Client: This site mixes exposed leucines and a proline with acidic side chains and lysines, so a binder has to cover greasy surface without stranding the charges around it. My target is a polymerase beta nucleotidyltransferase domain-containing protein from Bacteroidota, possibly just one domain of it.

Target: MSDKSEYGLLVEDLELIISILEKNDRIKEIVLFGSRAKGNYSDGSDIDLALKGDNLELRDLTNVKIDLDGLLIPNKIDLVIFNRITEKALIEHIQRVGIVLYKRV

Starting nanobody: QVQLQESGGGLVQAGGSLRLSCAASGQTSNILRMGWFRQAPGKEREFVALILRSTGRTYYADSVQGRFTISRDNAETTVYLQMNSLKPEDTAVYYCAALVPLRGSDDKYKSYWGQGTQVTVSS

Predicted structure:
Amino acid sequence: MSDKSEYGLLVEDLELIISILEKNDRIKEIVLFGSRAKGNYSDGSDIDLALKGDNLELRDLTNVKIDLDGLLIPNKIDLVIFNRITEKALIEHIQRVGIVLYKRV
Amino acid sequence: QVQLQESGGGLVQAGGSLRLSCAASGQTSNILRMGWFRQAPGKEREFVALILRSTGRTYYADSVQGRFTISRDNAETTVYLQMNSLKPEDTAVYYCAALVPLRGSDDKYKSYWGQGTQVTVSS
């Protein structure tokens, strides 16, 4: 099987990350942002993910971070809860260039 | 179930080389990736190198790029870490890890870790 890549990341890595995040039913949507969404990343760039969902709280991030650390993915994964973002520039960035990786039906 | 056993650690002078080995045993056919991590006293464990089982593609931490090489045997149950041009800051316990999918579980994946092997680089 070829090692297909999207946004400078292996599709396998994206699938592993989504598999962990989807275990939390409150997470309804996962949006890639930052350099990888803009296309100006390097191999070592972080994986910046915004989480949308019903009543997401910081404890939801803590629970998934332990599982994400166990995936043996070389890049740092940064998670934010979209509805908790107060910086207008970050909100506008995510809305303009964010790429939906997962949406729960 | 997978068991991992590291070997090859030891004391070496700066500029020297060591080769670490990690033998996987048990239900090894489902391993998706294997890699090396290290932990120095008082520091958090950090990524060193990774090899994907299906393609053999490799990844390295910036601090070891060009000096360390991860490889595997033909049976893909043993991985190696060739460490060249060693520096005192490479001193750490080195851990082997493997990622395995879990069938029929809420946890879709599990990582297995060895007990570690000490590498000490003297100036």
């Amino acid at each position: 099987m070829s090692d297909k890549s999207e946004y400078g990341l292996l599709v396998e890595d994206l699938e592993l990350i989504i598999s962990i995040l989807e275990k939390n039913d409150r997470i309804k949507e996962i949006v890639l942002f930052g350099s990888r969404a803009k296309g100006n990343y390097s191999d070592g760039s972080d994986i910046d993910l915004a989480l949308k969902g019903d009543n997401l709280e910081l404890r939801d991030l803590t629970n998934v971070k332990i599982d994400l650390d166990g995936l043996l993915i070389p890049n740092k994964i940064d998670l934010v809860i979209f509805n908790r973002i107060t910086e207008k520039a970050l909100i506008e960035h995510i809305q303009r260039v964010g790429i939906v990786l997962y949406k729960r039906v | 179930q997978v068991q991992l056993q590291e070997s090859g650690g030891g004391l070496v002078q700066a500029g020297g080389s060591l080769r670490l080995s990690c033998a996987a045993s048990g239900q090894t056919s489902n391993i998706l990736r294997m890699g090396w991590f290290r932990q120095a006293p008082g520091k958090e464990r950090e990524f060193v190198a990774l090899i994907l089982r299906s393609t053999g593609r490799t990844y390295y931490a910036d601090s070891v790029q060009g000096r360390f090489t991860i490889s595997r045997d033909n049976a893909e149950t043993t991985v190696y870490l060739q460490m060249n041009s060693l520096k005192p800051e490479d001193t750490a316990v080195y851990y082997c890890a493997a990622l395995v999918p879990l069938r029929g579980s809420d946890d879709k994946y599990k990582s297995y870790w060895g007990q570690g092997t000490q590498v000490t680089v003297s100036s």

How do they meet?

Consultant: Every structure and binding effect here is a prediction, made by assessing computer-modelled interfaces. Numbering runs sequentially along each chain. The nanobody's Phe37, Leu50, Ala97, Leu99 and Trp113 gather around the target's loop residue Leu72, while its Phe47 and Tyr59 lie against target Pro74. Its Arg33 and Asp107 pair with charges on the target's helical surface. This design is our first template, the running best against which each round is compared.

Client: What comes of leucine 52 to isoleucine, threonine 55 to serine and arginine 57 to tryptophan, all in the nanobody's CDR2?

Consultant: Predicted affinity holds about level, so the template stays. Trp57 rests on the target's Ser2 and Lys4, where arginine only grazed Asp3. Ile52 remains peripheral, and Ser55 loses threonine's faint contacts. The extra packing near the target's N-terminus brings no net benefit.

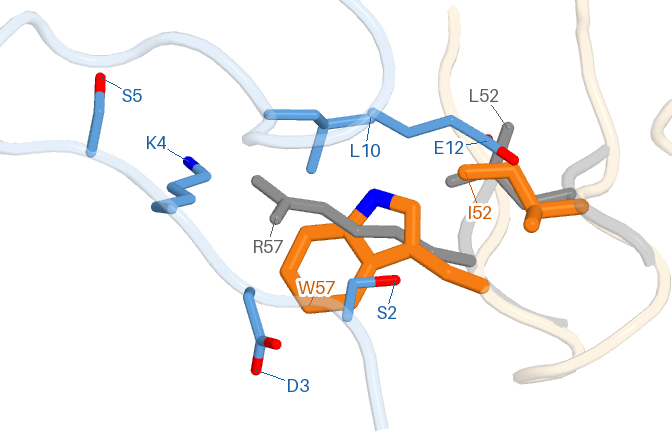
Arginine 57 to tryptophan and leucine 52 to isoleucine near target Ser2, Lys4 and Leu10, with old side chains gray, new ones orange and target residues blue. Dashes in these pictures mark polar contacts in a single prediction; a bond that most other predictions lack is treated as absent in the text.

Client: And arginine 33 to tyrosine, leucine 50 to tyrosine and lysine 108 to phenylalanine?

Consultant: Predicted affinity falls, and no reliable pose emerges. In the template, CDR1's Arg33 forms salt bridges with target Glu12 and Asp13 and hydrogen-bonds to the Leu72 backbone. Tyrosine cannot supply that charge, and a ring at 50 may crowd target Leu72 and Pro74, though the three mutations cannot be separated.

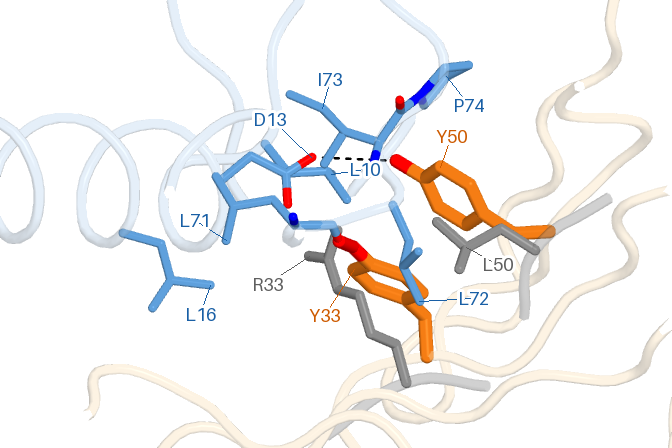
Arginine 33 to tyrosine and leucine 50 to tyrosine, with target Asp13, Leu72 and Pro74.

Client: How about leucine 32 to isoleucine alone?

Consultant: That lowers predicted affinity and leaves the pose uncertain. This CDR1 leucine only brushes target Glu12, so its contacts do not explain the loss.

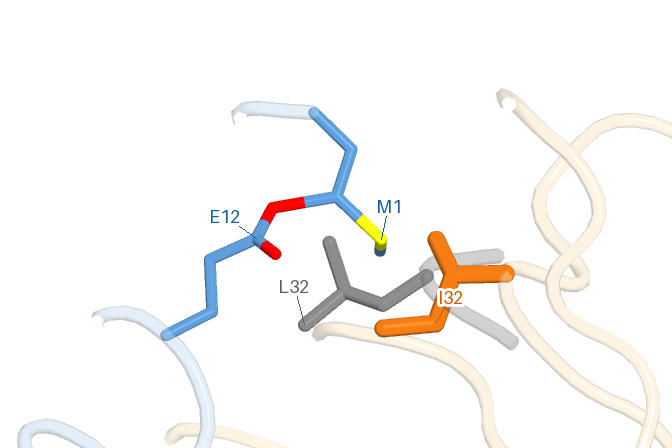
Leucine 32 to isoleucine, near target Met1 and Glu12.

Client: Leucine 99 to aspartate, in CDR3?

Consultant: Predicted affinity falls sharply, with no dependable pose. Leu99 nestles against the target's Leu16, Leu71 and Leu72. A carboxylate there would probably have to shed water without finding a compensating partner.

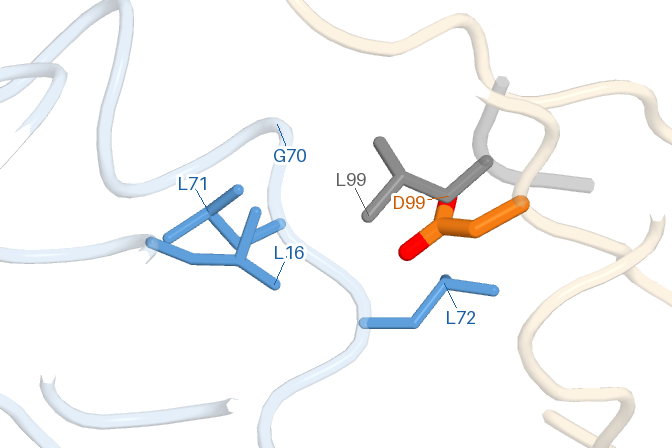
Leucine 99 to aspartate, among target Leu16, Leu71 and Leu72.

Client: What does arginine 33 to leucine do?

Consultant: It causes a steep fall in predicted affinity, and the pose becomes unreliable. Leucine might still touch target Leu72, but it can neither pair with Glu12 and Asp13 nor offer a side-chain hydrogen bond. Since this mutation stands alone, it suggests those polar links anchor the interface.

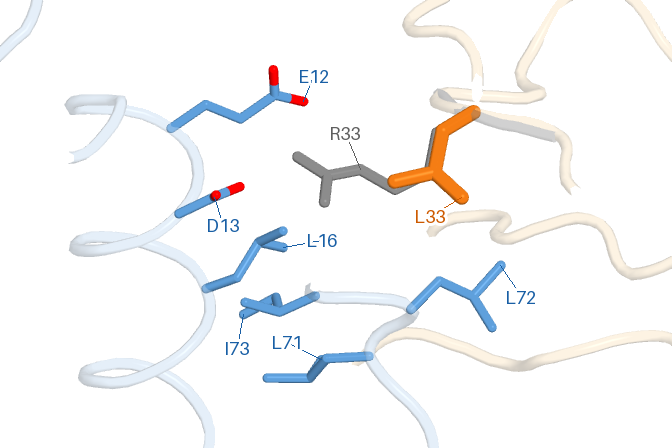
Arginine 33 to leucine, laid onto the template's pose, with target Glu12, Asp13 and Leu72.

Client: Alanine 97 to isoleucine?

Consultant: Predicted affinity rises, and this becomes the template. Both side chains, at the base of CDR3, contact target Leu72, but the larger one plausibly fills the space better. The neighbours adjust too. Arg33 gains a hydrogen bond to the target's Leu71 backbone, Phe37 reaches Asp69 and Phe47 reaches Leu72, while Leu99 and Trp113 let go of Leu72.

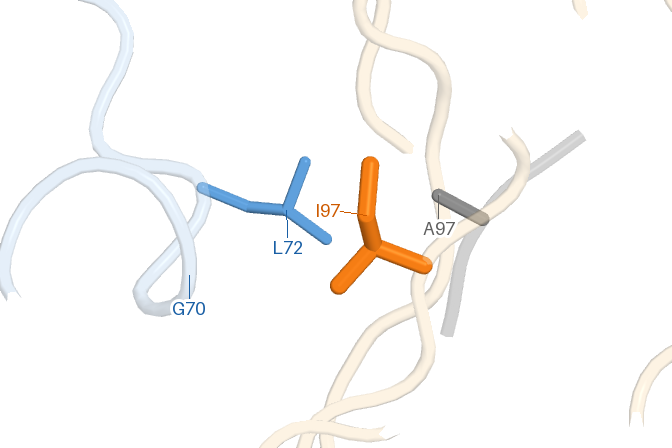
Alanine 97 to isoleucine, beside target Gly70 and Leu72.

Client: Suppose we combine arginine 33 to tryptophan, glycine 35 to arginine and leucine 99 to glycine.

Consultant: Predicted affinity drops, and the nanobody binds in a different modelled pose. Arg35 forms salt bridges with target Glu12 and Glu15, and Trp33 covers Leu16 and Leu71, which Leu99 used to contact. Gly99 makes no lasting contact. The roles are reshuffled, but the old links to Asp13 and the target backbone are lost from position 33, which may contribute.

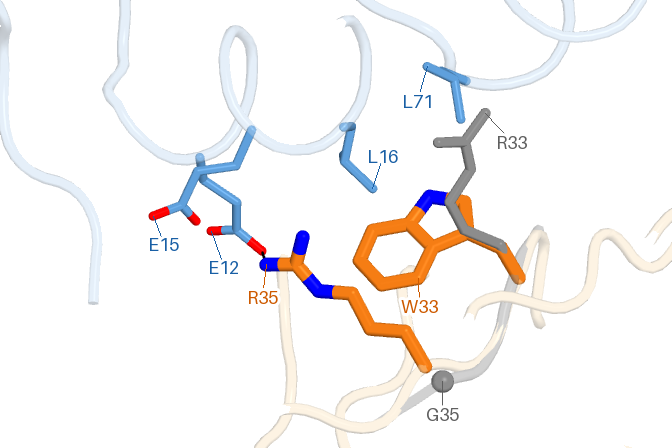
Arginine 33 to tryptophan and glycine 35 to arginine, with the old binder laid onto the new pose, near target Glu12, Glu15, Leu16 and Leu71.

Client: Leucine 32 to phenylalanine, aspartate 107 to glutamate and tyrosine 109 to isoleucine?

Consultant: The fall in predicted affinity is large, and no trustworthy pose results. In the template's CDR3, Asp107 pairs with target Lys23, and Tyr109 lies across Leu16 and Ser19. Glutamate keeps the charge but changes its reach, and isoleucine lacks the broad ring. Either could matter, as could the bulk at 32.

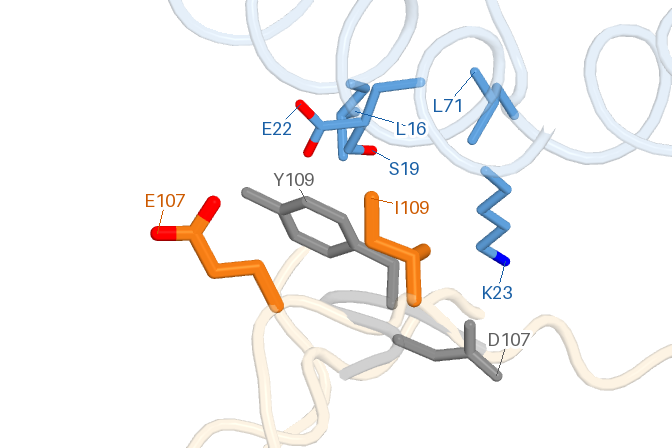
Tyrosine 109 to isoleucine and aspartate 107 to glutamate, facing target Leu16, Ser19 and Lys23.

Client: Serine 54 to arginine, proline 101 to arginine and aspartate 106 to glycine?

Consultant: Together they raise predicted affinity, and all three enter the template. None of the old residues held a steady contact. Now Arg54 in CDR2 forms a salt bridge with target Asp3, Arg101 skims Glu12, and Gly106 stays clear. Added positive charge may suit this acidic region, but no single mutation can be credited.

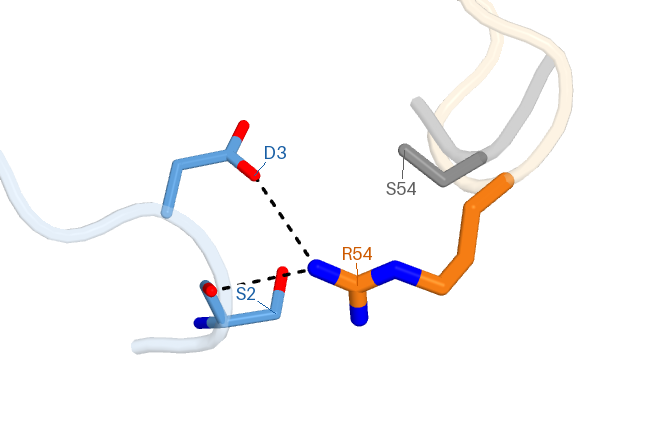
Serine 54 to arginine, near target Ser2 and Asp3.

Client: What about arginine 33 to leucine with leucine 50 to methionine and isoleucine 97 to valine?

Consultant: Predicted affinity plunges, without a credible pose. Losing the Arg33 salt bridges and backbone bonds could suffice, given how leucine fared there alone. That leaves us unable to judge methionine and valine, both replacing residues that contact target Leu72.

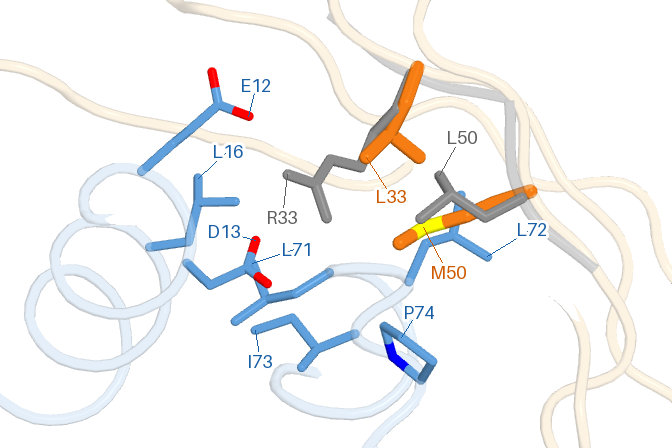
Arginine 33 to leucine and leucine 50 to methionine, laid onto the template's pose, with target Glu12, Asp13 and Leu72.

Client: Lysine 108 to proline?

Consultant: Predicted affinity goes down. Lysine has only a glancing contact with target Glu22, and proline a similarly faint one with Ser19. Removing a charge near that acid or constraining the CDR3 backbone might be responsible, but the contacts cannot settle it.

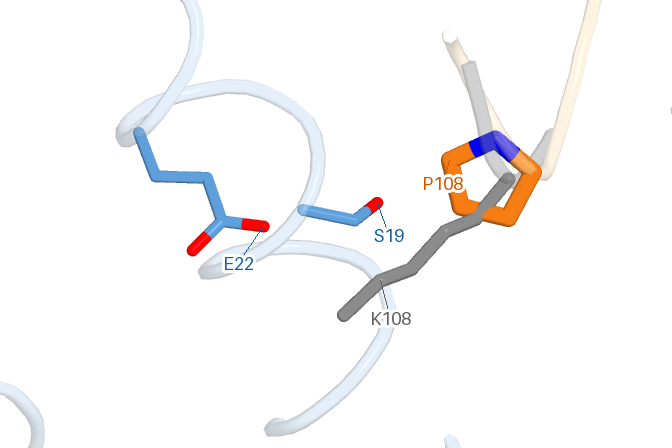
Lysine 108 to proline, near target Ser19 and Glu22.

Client: Tyrosine 59 to leucine, aspartate 107 to glutamine and tyrosine 109 to histidine?

Consultant: This set lowers predicted affinity. Leu59 still meets target Pro74, and Gln107 rests against Lys23, which aspartate barely reaches in this template, though it gives up the complementary charge. His109 keeps target Leu16 but loses Ser19. Shrinking both tyrosines may cost useful coverage.

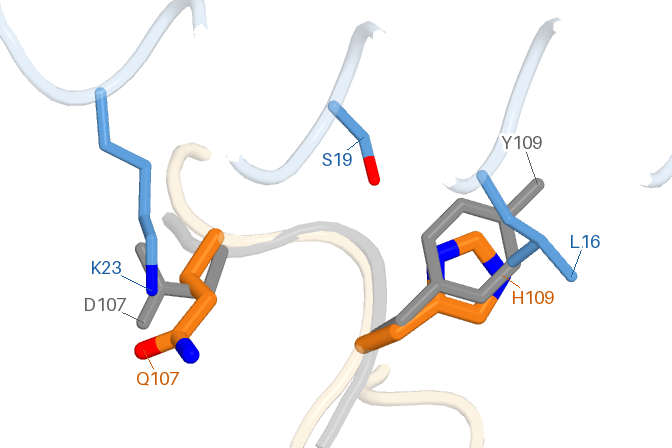
Tyrosine 109 to histidine and aspartate 107 to glutamine, with target Leu16, Ser19 and Lys23.

Client: Arginine 54 to serine, serine 105 to glycine and lysine 108 to arginine?

Consultant: Predicted affinity is essentially unchanged, and the template stands. The salt bridge to target Asp3 disappears, while Arg108 makes one with Glu22. Position 105 has no regular contact either way. One peripheral charge pair may simply offset the other.

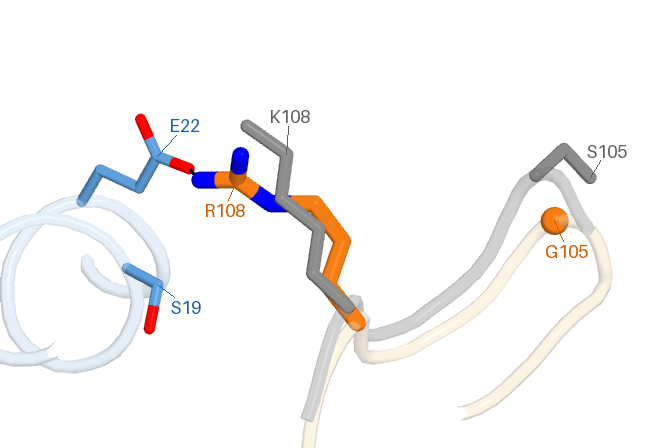
Lysine 108 to arginine and serine 105 to glycine, with target Ser19 and Glu22.

Client: Tyrosine 59 to lysine, leucine 99 to isoleucine and arginine 101 to histidine?

Consultant: Here predicted affinity falls a long way. Lys59 stays on target Pro74, His101 loses the faint contact with Glu12, and Ile99 trades Leu16 for Leu72 while keeping Leu71. Arg33 also loses its bond to the target's Leu71 backbone, and Trp113 comes off Asp69 and Gly70. The disturbance spreads through the core, perhaps because of the altered branching at 99, though that is not isolated.

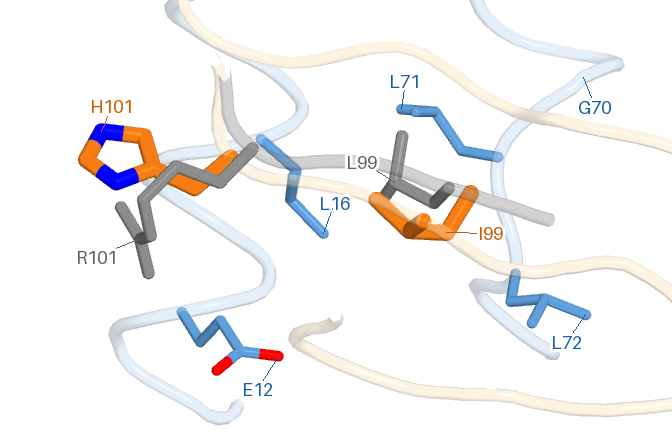
Leucine 99 to isoleucine and arginine 101 to histidine, with target Glu12, Leu16, Leu71 and Leu72.

Client: Leucine 50 to tryptophan?

Consultant: Predicted affinity drops heavily, and the pose is in doubt. Leu50 sits directly against target Leu72. Tryptophan is hydrophobic too, but its double ring is probably too big for that space.

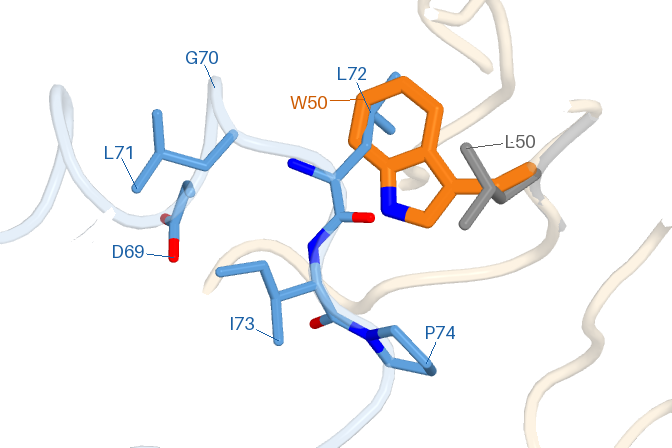
Leucine 50 to tryptophan, laid onto the template's pose, with target Leu72 and Pro74.

Client: Glycine 35 to phenylalanine?

Consultant: A large fall in predicted affinity follows, with no settled pose. Gly35 only just reaches target Leu72, and its lack of a side chain may leave the room that leucine needs. That would also fit the changed pose in the round containing Arg35.

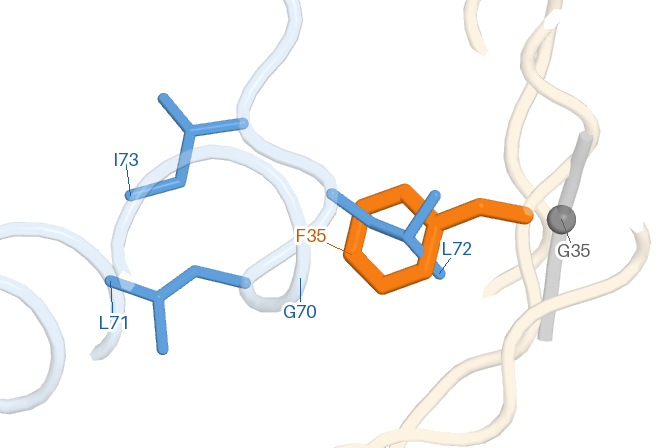
Glycine 35 to phenylalanine, laid onto the template's pose, beside target Leu71 and Leu72.

Client: Leucine 32 to isoleucine, leucine 50 to valine and arginine 53 to serine?

Consultant: Predicted affinity rises, making this the template. Val50 keeps the contact with target Leu72 using less bulk. Ile32 grazes Leu16 instead of Glu12, and position 53 holds no steady contact before or after. A roomier fit around Leu72 is plausible but unproven. Ile32 alone lowered predicted affinity on the starting design, so it is either outweighed here or depends on context.

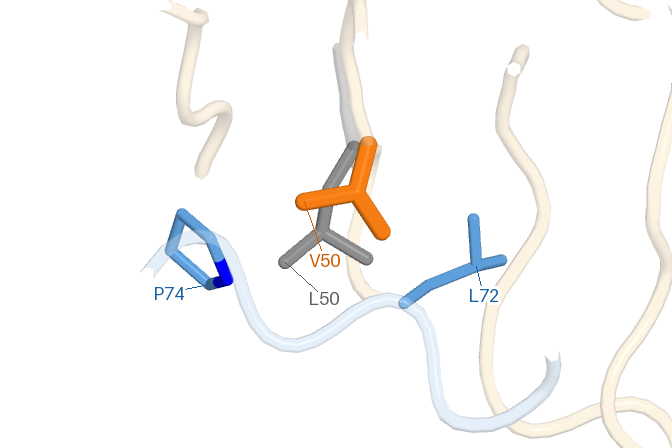
Leucine 50 to valine, beside target Leu72 and Pro74.

Client: Leucine 99 to glutamate?

Consultant: Predicted affinity falls steeply, and no convincing pose forms. As with aspartate, an acid replaces the side chain covering target Leu16 and Leu71. The extra methylene apparently cannot make up for putting charge on that greasy patch.

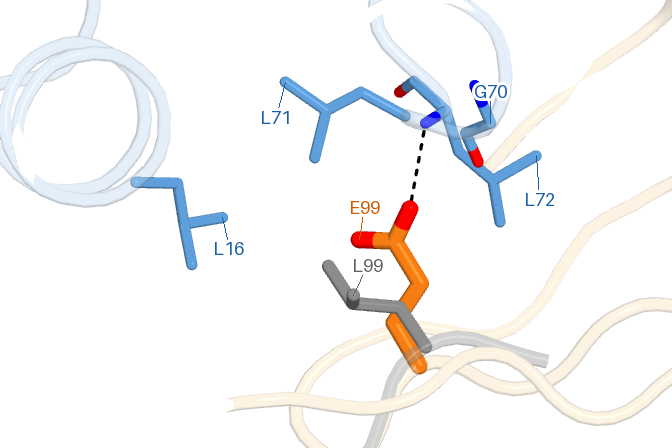
Leucine 99 to glutamate, with target Leu16, Leu71 and Leu72.

Client: Which design comes out best overall?

Consultant: The one carrying Ile32, Val50, Ser53, Arg54, Ile97, Arg101 and Gly106. Its predicted affinity is far above the starting design's, and its interface is modelled with confidence.

Final nanobody: QVQLQESGGGLVQAGGSLRLSCAASGQTSNIIRMGWFRQAPGKEREFVAVILSRTGRTYYADSVQGRFTISRDNAETTVYLQMNSLKPEDTAVYYCIALVRLRGSGDKYKSYWGQGTQVTVSS

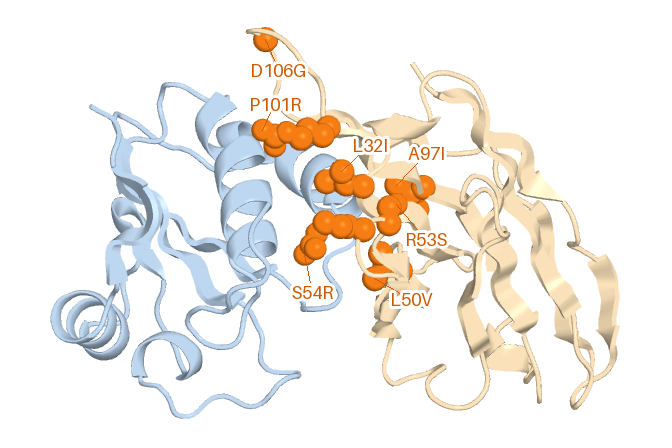
The whole final complex, with the target pale blue, the binder pale orange and side chains that differ from the start as orange spheres.

Client: So what does this target want from a binder?

Consultant: The predictions favor a fitted hydrophobic pocket for target Leu72, lined by the nanobody's Phe37, Phe47, Val50 and Ile97, with glycine left at 35. Beside it, they favor arginine at 33, bridging target Glu12 and Asp13 and bonding to the backbone of Leu71 and Leu72. Leucine at 99 suits target Leu16 and Leu71. The tyrosines at 59 and 109 cover target Pro74 and Leu16, respectively, and seem worth keeping, though neither is tested alone.

Around the rim, the final model pairs the nanobody's Arg54, Arg45, Asp107 and Lys108 with target Asp3, Asp69, Lys23 and Glu22, in that order, and some of these pairs may be interchangeable in value. The predictions argue against acids at 99, large rings at 35 or 50, proline at 108, and any hydrophobic replacement that strips position 33 of its charge.